# Shaping a minibinder against a YkgJ family protein

The target was a YkgJ family cysteine cluster protein from Nannocystis sp. ILAH1, possibly a single domain of it.

Target sequence: MLQHDLDRQVDLQNSRIADLGSPSRCRRGCDACCHNWVDALPEEARAILEAIRAREGAAGVAALVVAANEHVAAARAAGNSRAWFLLRRPCLFLRDGACTVYAQRPFTCRAYHVTSEPADCSLERPGAPVIRVNHLPAMRAYLDHFGSCTDFLPALVVAQAEDKTPWT

Starting binder, 79 residues: DPEAEEALDYLREVFKGDPDAYEKYMQSPAFQRYFKNQVQEALAISDKIIFIFLLEDKTVTVTITRKNGRLEFESEIEQ

Modelled complex:
Amino acid sequence: MLQHDLDRQVDLQNSRIADLGSPSRCRRGCDACCHNWVDALPEEARAILEAIRAREGAAGVAALVVAANEHVAAARAAGNSRAWFLLRRPCLFLRDGACTVYAQRPFTCRAYHVTSEPADCSLERPGAPVIRVNHLPAMRAYLDHFGSCTDFLPALVVAQAEDKTPWT
Amino acid sequence: DPEAEEALDYLREVFKGDPDAYEKYMQSPAFQRYFKNQVQEALAISDKIIFIFLLEDKTVTVTITRKNGRLEFESEIEQ
């Protein structure tokens, strides 16, 4: 139900963005947003861990947890999302300009829409306008299903990897 | 972050004219955190942000411009 409802909302969002006359410039292979502070839900981090475990086994999960802990420490030292962004650290899942868990992207990554050029969202092009589209019904559907318990994605990865509760 | 808080305060004022949308969207702590993060990240690389909020029956556009160390705000509602 949640996945189907979110997919419907994303389709509506894409249709309405097209009606704005400036289609989204974010697509597979665009990595400008993969240096942002990403908030997610525990369920989204768990889905990512399942995909990594299936693909890379326990060793892949262990390596991911080490890298995630390093990100958590760096984020705590940065203190806020602006300072985190300025560190230009790539997302845990960015490899060669593409997301290695694309099918399991958190909602905020799947719904991320910028009608500016991708370079305008980086420090290499300071001063260009940043245009952000927010589809509020999709955001509400997401928040209503999971409440307000979002957290920094690497912190959720660590927490979910330590959770021994069987998944159903 | 004072700039993000100021932007959130302005957004709330814009939506006070639409009590249903205010109740649905502006009171959520998760939305508030998400919006403030977007403001912080965008203002790290630009002096101008254009937020386009798509609602069920209208579009609310909020423009934030940093001039002379201060934020200026504009909004437009299109039904």

The binder's first strand paired with the target's strand from V130 to N134 through backbone hydrogen bonds. Its third helix lay across target S81, R82 and F85 and reached L143, while its second helix met target L136, P137 and R140.

All structures and binding effects described here were computed, not measured in a laboratory. Each round made swaps in the binder and compared the result with the baseline, the best design up to that point.

## Round 1: A30F

A30F ranked better and became the baseline. In the third helix, alanine had reached only target L143 and S148. Phenylalanine spread across target F107, M139, Y142, L143, F146 and T150, probably burying a largely hydrophobic patch that a methyl group could not cover.

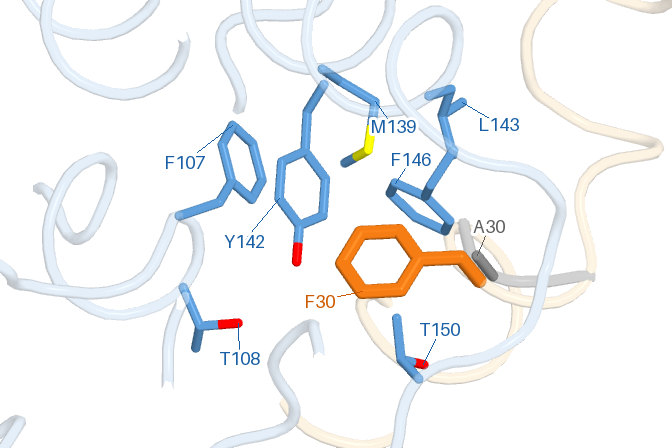
A30F with target F107, M139, Y142, L143 and F146, showing the old side chain in gray, the new in orange and the target in blue. The close-ups each come from a single predicted structure, whose polar contacts are dashed; some don't hold up in repeat predictions, and the text doesn't count them.

## Round 2: E3Q/A44N/I45S/E56Q

E3Q/A44N/I45S/E56Q was predicted to be very damaging and was dropped. Binder N44 traded contact with target L86 for a hydrogen bond to R82. Binder S45 bonded to the target's D120 backbone but lost isoleucine's packing against F85, L123 and V130. Polar groups plausibly compensated poorly for hydrophobic contact, although the weakly engaged positions 3 and 56 changed too.

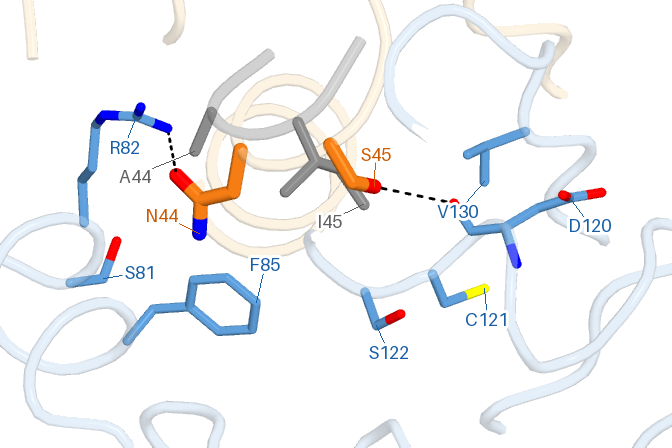
I45S and A44N with target R82, F85, D120 and V130.

## Round 3: L55I

L55I ranked about level with the baseline, which stayed. In the loop after the binder's first strand, either isomer rested on target L136 and made a backbone hydrogen bond to R16, so branching seemed to matter little.

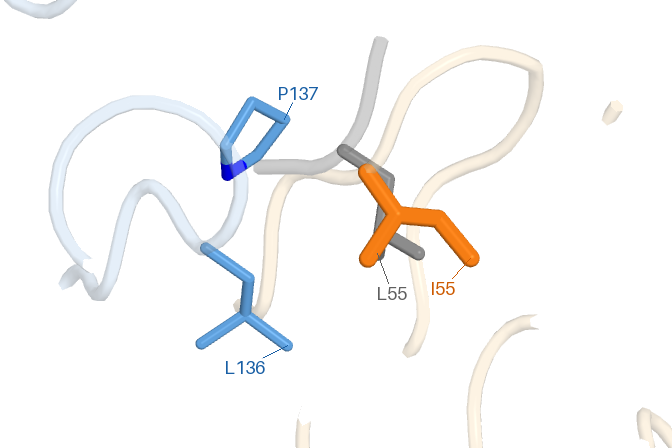
L55I with target L136 and P137.

## Round 4: I52V

I52V gave a poorer predicted binder and was set aside. Valine preserved the strand's backbone bonds to target R132 and N134 and still touched V133, but no longer reached I131. Isoleucine's extra carbon probably helped seal the paired strands.

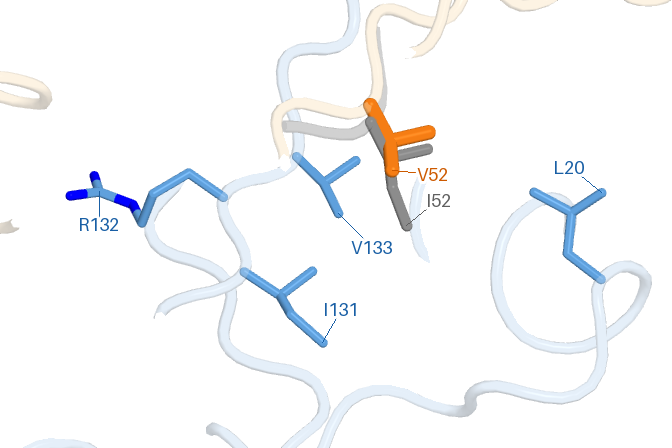
I52V with target I131, R132 and V133.

## Round 5: Y25F

Y25F was predicted to be helpful and was kept. Removing the hydroxyl in the second helix cost a hydrogen bond to the target's L136 backbone, but the ring held L136, M139 and R140 and added L143. Binder D20 also gained a salt bridge to target R140. The ring may have settled better without a polar tip to satisfy.

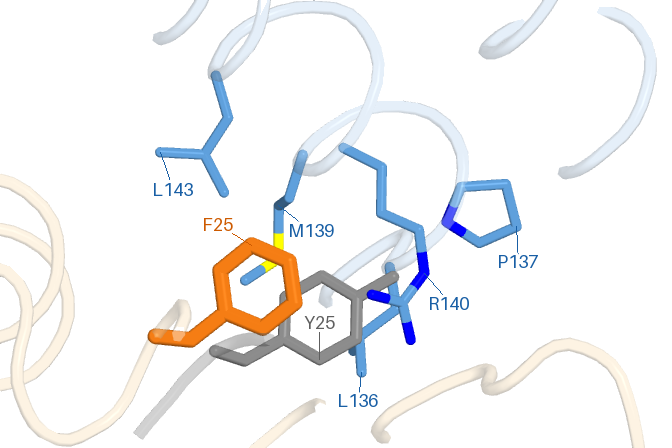
Y25F with target L136, M139, R140 and L143.

## Round 6: S46K

S46K was predicted to be harmless but no improvement, and was not adopted. Lysine retained this loop's bond to the target's A128 backbone, added one to the R125 backbone, touched V130 and formed a salt bridge with D120. The nearby positive charge of target R125 may have offset these gains.

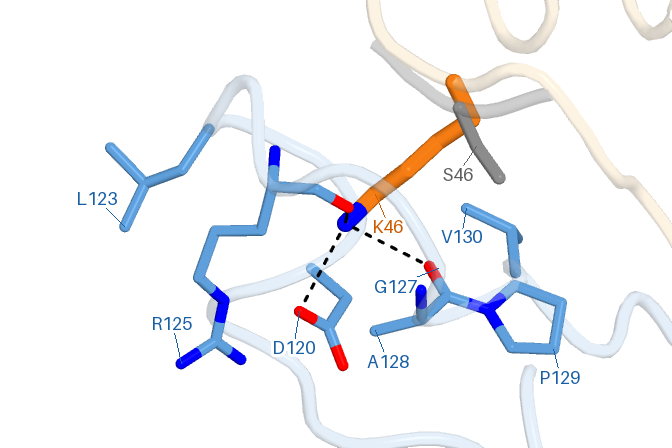
S46K with target D120, R125, A128 and V130.

## Round 7: D20S/R33E/F53W/L54Y

D20S/R33E/F53W/L54Y ranked far worse, leaving the baseline intact. The binder lost its salt bridges from D20 to target R140 and from R33 to target D39. Binder Y54 reached target S22 but lacked leucine's backbone bonds to N134 and L136, while W53 found no new partners. Lost charge pairing and a loosened strand could both have contributed.

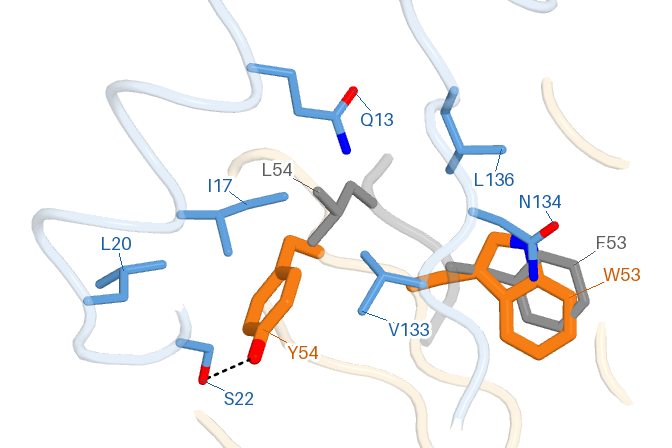
L54Y and F53W with target I17, S22, V133, N134 and L136.

## Round 8: F25M/Y34A/Q40N/E41K

F25M/Y34A/Q40N/E41K was far inferior by the score and was discarded. Binder M25 and N40 kept their predecessors' partners, but A34 gave up the ring's contact with target F107 and T108. The charge reversal at binder position 41 replaced a hydrogen bond to the target's W37 backbone with one to Y112. Positions 34 and 41 were thus the likelier causes.

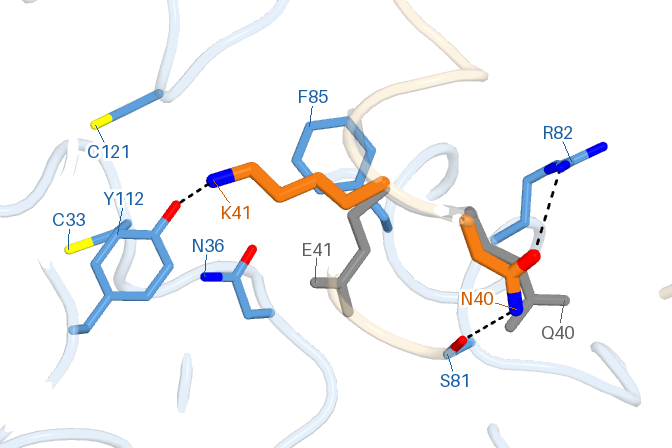
E41K and Q40N with target N36, S81, R82, F85 and Y112.

## Round 9: Q40R/S46K/I49V/I50K

Q40R/S46K/I49V/I50K was predicted to be advantageous, and all four swaps entered the baseline. Binder R40 stayed against target R82 but lost the bond to S81. Binder K46 again paired with target D120, V49 sat more firmly on target V130, and K50 preserved the strand pairing. Elsewhere, binder K24 gained a salt bridge to target D144. Since S46K alone had been neutral, the benefit presumably required at least one of its companions.

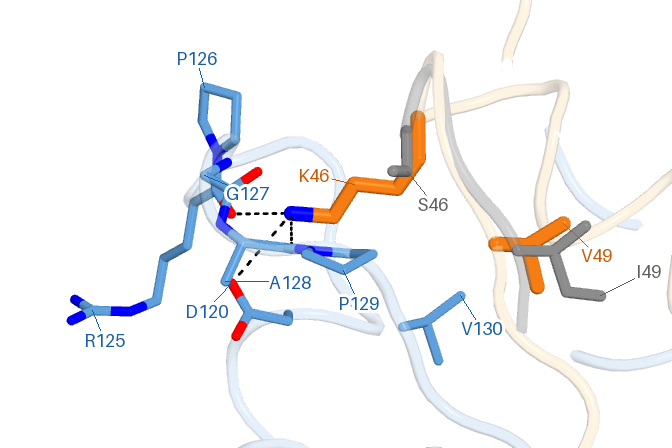
S46K and I49V with target D120, R125, A128 and V130.

## Round 10: R40E/F51P/L55V/E56D

R40E/F51P/L55V/E56D ranked worse and was not retained. Binder E40 recovered a hydrogen bond to target S81, but P51 largely withdrew from target R132, and the shorter D56 lost target P137 and the salt bridge to R140. Proline, which lacks an amide hydrogen, may also have strained the strand.

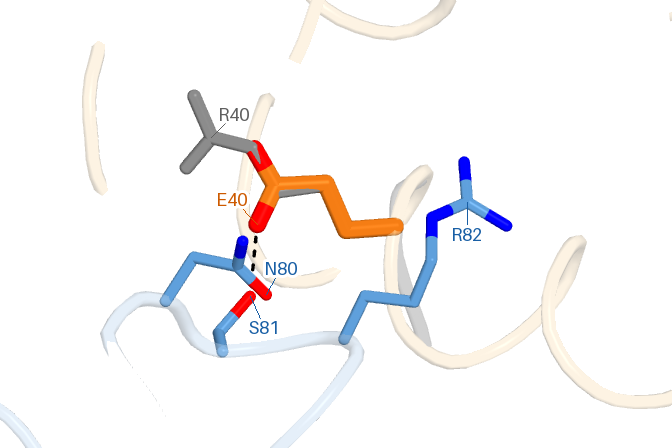
R40E with target S81 and R82.

## Round 11: L55V

L55V alone was predicted to be tolerated, with no gain, so leucine stayed. Valine kept the backbone bond to target R16 while losing contact with L136. That contact appeared dispensable, pointing to the other swaps as the source of the previous round's decline.

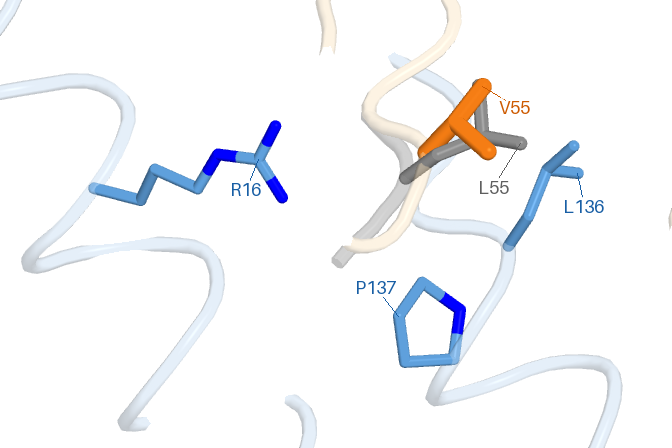
L55V with target R16, L136 and P137.

## Round 12: F25W/R33K/A42V/A44T

F25W/R33K/A42V/A44T produced a much poorer predicted binder and was rejected. Binder K33 kept the salt bridge to target D39, V42 gained target V130, and T44 bonded to target R82. However, binder W25 lost target L143, and neighboring K24 lost target L143 and D144. The larger side chains may have displaced the helices, though the contacts did not fully explain so large a drop.

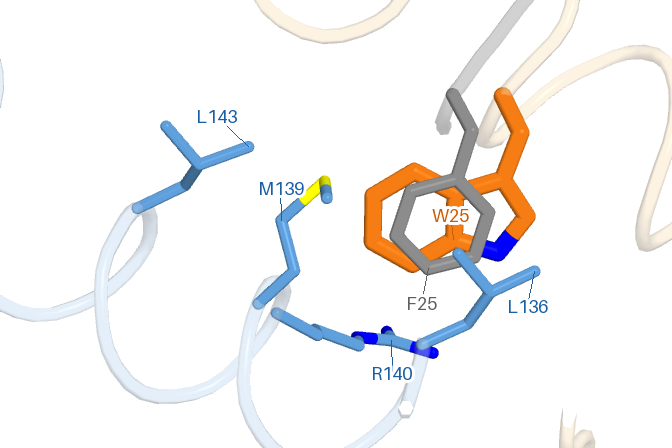
F25W with target L136, M139, R140 and L143.

## Round 13: D1V/K48E/L54T/E56K

D1V/K48E/L54T/E56K was predicted to be harmful and went no further. Little changed in the contacts at binder positions 1 and 48. Binder T54 lost target I17 and V133 and the backbone bond to L136, while K56 lost target P137 and the salt bridge to R140. Both changes plausibly loosened this end of the strand.

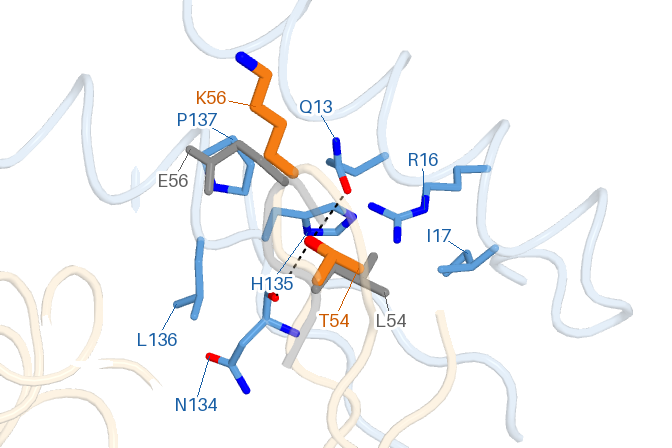
L54T and E56K with target Q13, R16, I17, N134 and P137.

## Round 14: F15K/E41N/V49Y/K58L

With F15K/E41N/V49Y/K58L the design ranked far worse, and the baseline held. Binder K15 left target L136, and L58 lost a backbone bond to target R16. The shorter N41 touched target F85 but no longer reached N36 or the W37 backbone. These losses apparently outweighed the new contact between binder Y49 and target R132.

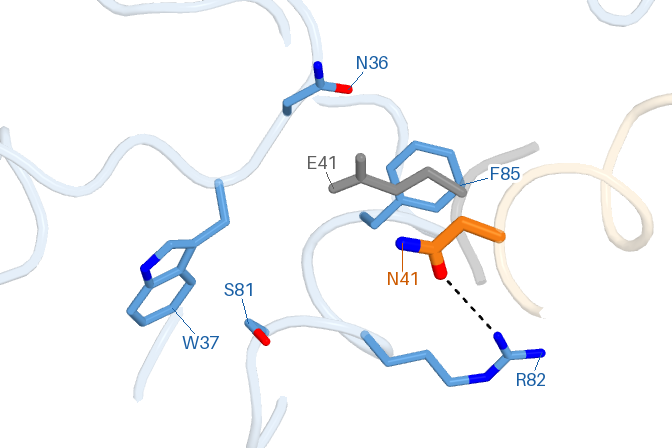
E41N with target N36, W37 and F85.

## Round 15: A44S/K50P/F53W/L54Q

A44S/K50P/F53W/L54Q was predicted to be highly damaging and was abandoned. Binder S44 lost target F85 and L86, and Q54 lost target I17 and V133. Binder P50, unable to donate a backbone hydrogen bond, lost its pairing with target V130, while W53 again added no partners. Both hydrophobic packing and strand pairing seemed to suffer.

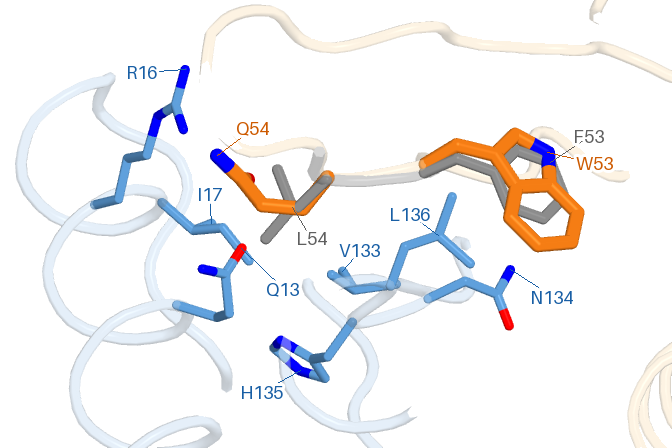
A44S/K50P/F53W/L54Q at L54Q and F53W, with target Q13, I17, V133, N134 and L136.

## Round 16: F25Y/R40E/K46S/R70K

F25Y/R40E/K46S/R70K was inferior by the score and was not carried forward. Binder Y25 regained its bond to the target's L136 backbone but lost M139 and L143, consistent with round 5. Binder S46 gave up the salt bridge to target D120, E40 bonded to target S81, and position 70 remained out of contact. No single swap could be assigned the decline.

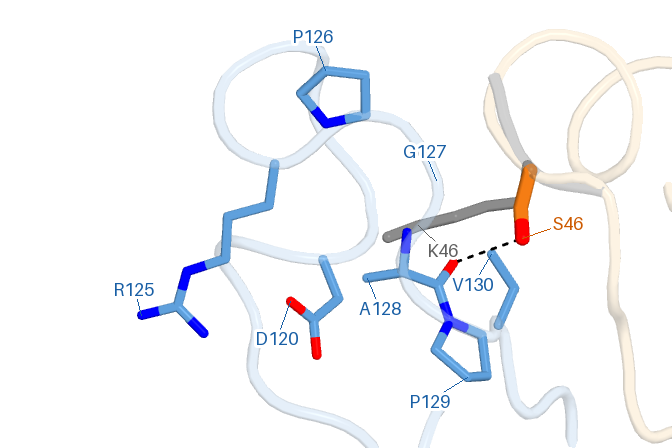
K46S with target D120, R125, A128 and V130.

## The resulting design

The best design came from round 9 and carried Y25F/A30F/Q40R/S46K/I49V/I50K. It ranked far better than the start, with a confidently predicted interface.

Final sequence: DPEAEEALDYLREVFKGDPDAYEKFMQSPFFQRYFKNQVREALAIKDKVKFIFLLEDKTVTVTITRKNGRLEFESEIEQ

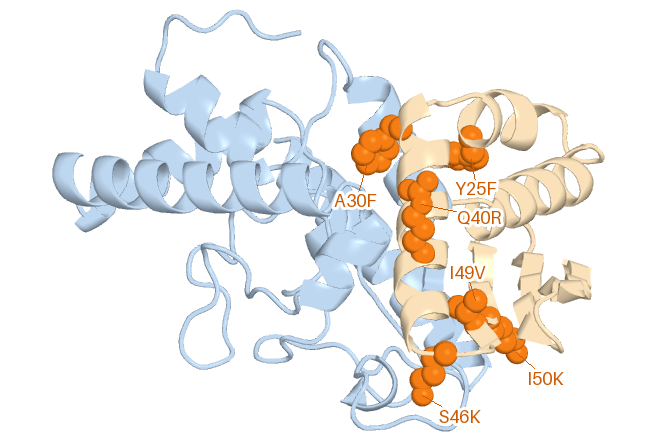
The whole final complex, with the target in pale blue, the binder in pale orange and side chains that differ from the start as orange spheres.

## What this target wants

The predictions favored hydrophobic coverage around target F107, M139 and L143, with phenylalanine at binder positions 25 and 30, each supported by a single swap. They also favored isoleucine over valine at binder position 52, where the strand lay against target I131. Binder position 55 accepted leucine, isoleucine or valine.

The remaining preferences came from combined swaps and were less certain. The better-ranked designs kept nonpolar binder A44 and I45 against target F85, L54 against target I17 and V133, F15 against target L136 and Y34 against target F107. Binder E41 reached the target's W37 backbone, while binder R33, K46 and E56 complemented target D39, D120 and R140, although K46 brought no gain alone.

The predictions argued against proline in the pairing strand, tryptophan at binder positions 25 or 53, reversing the charges in salt bridges, and giving up hydrophobic packing for an extra hydrogen bond.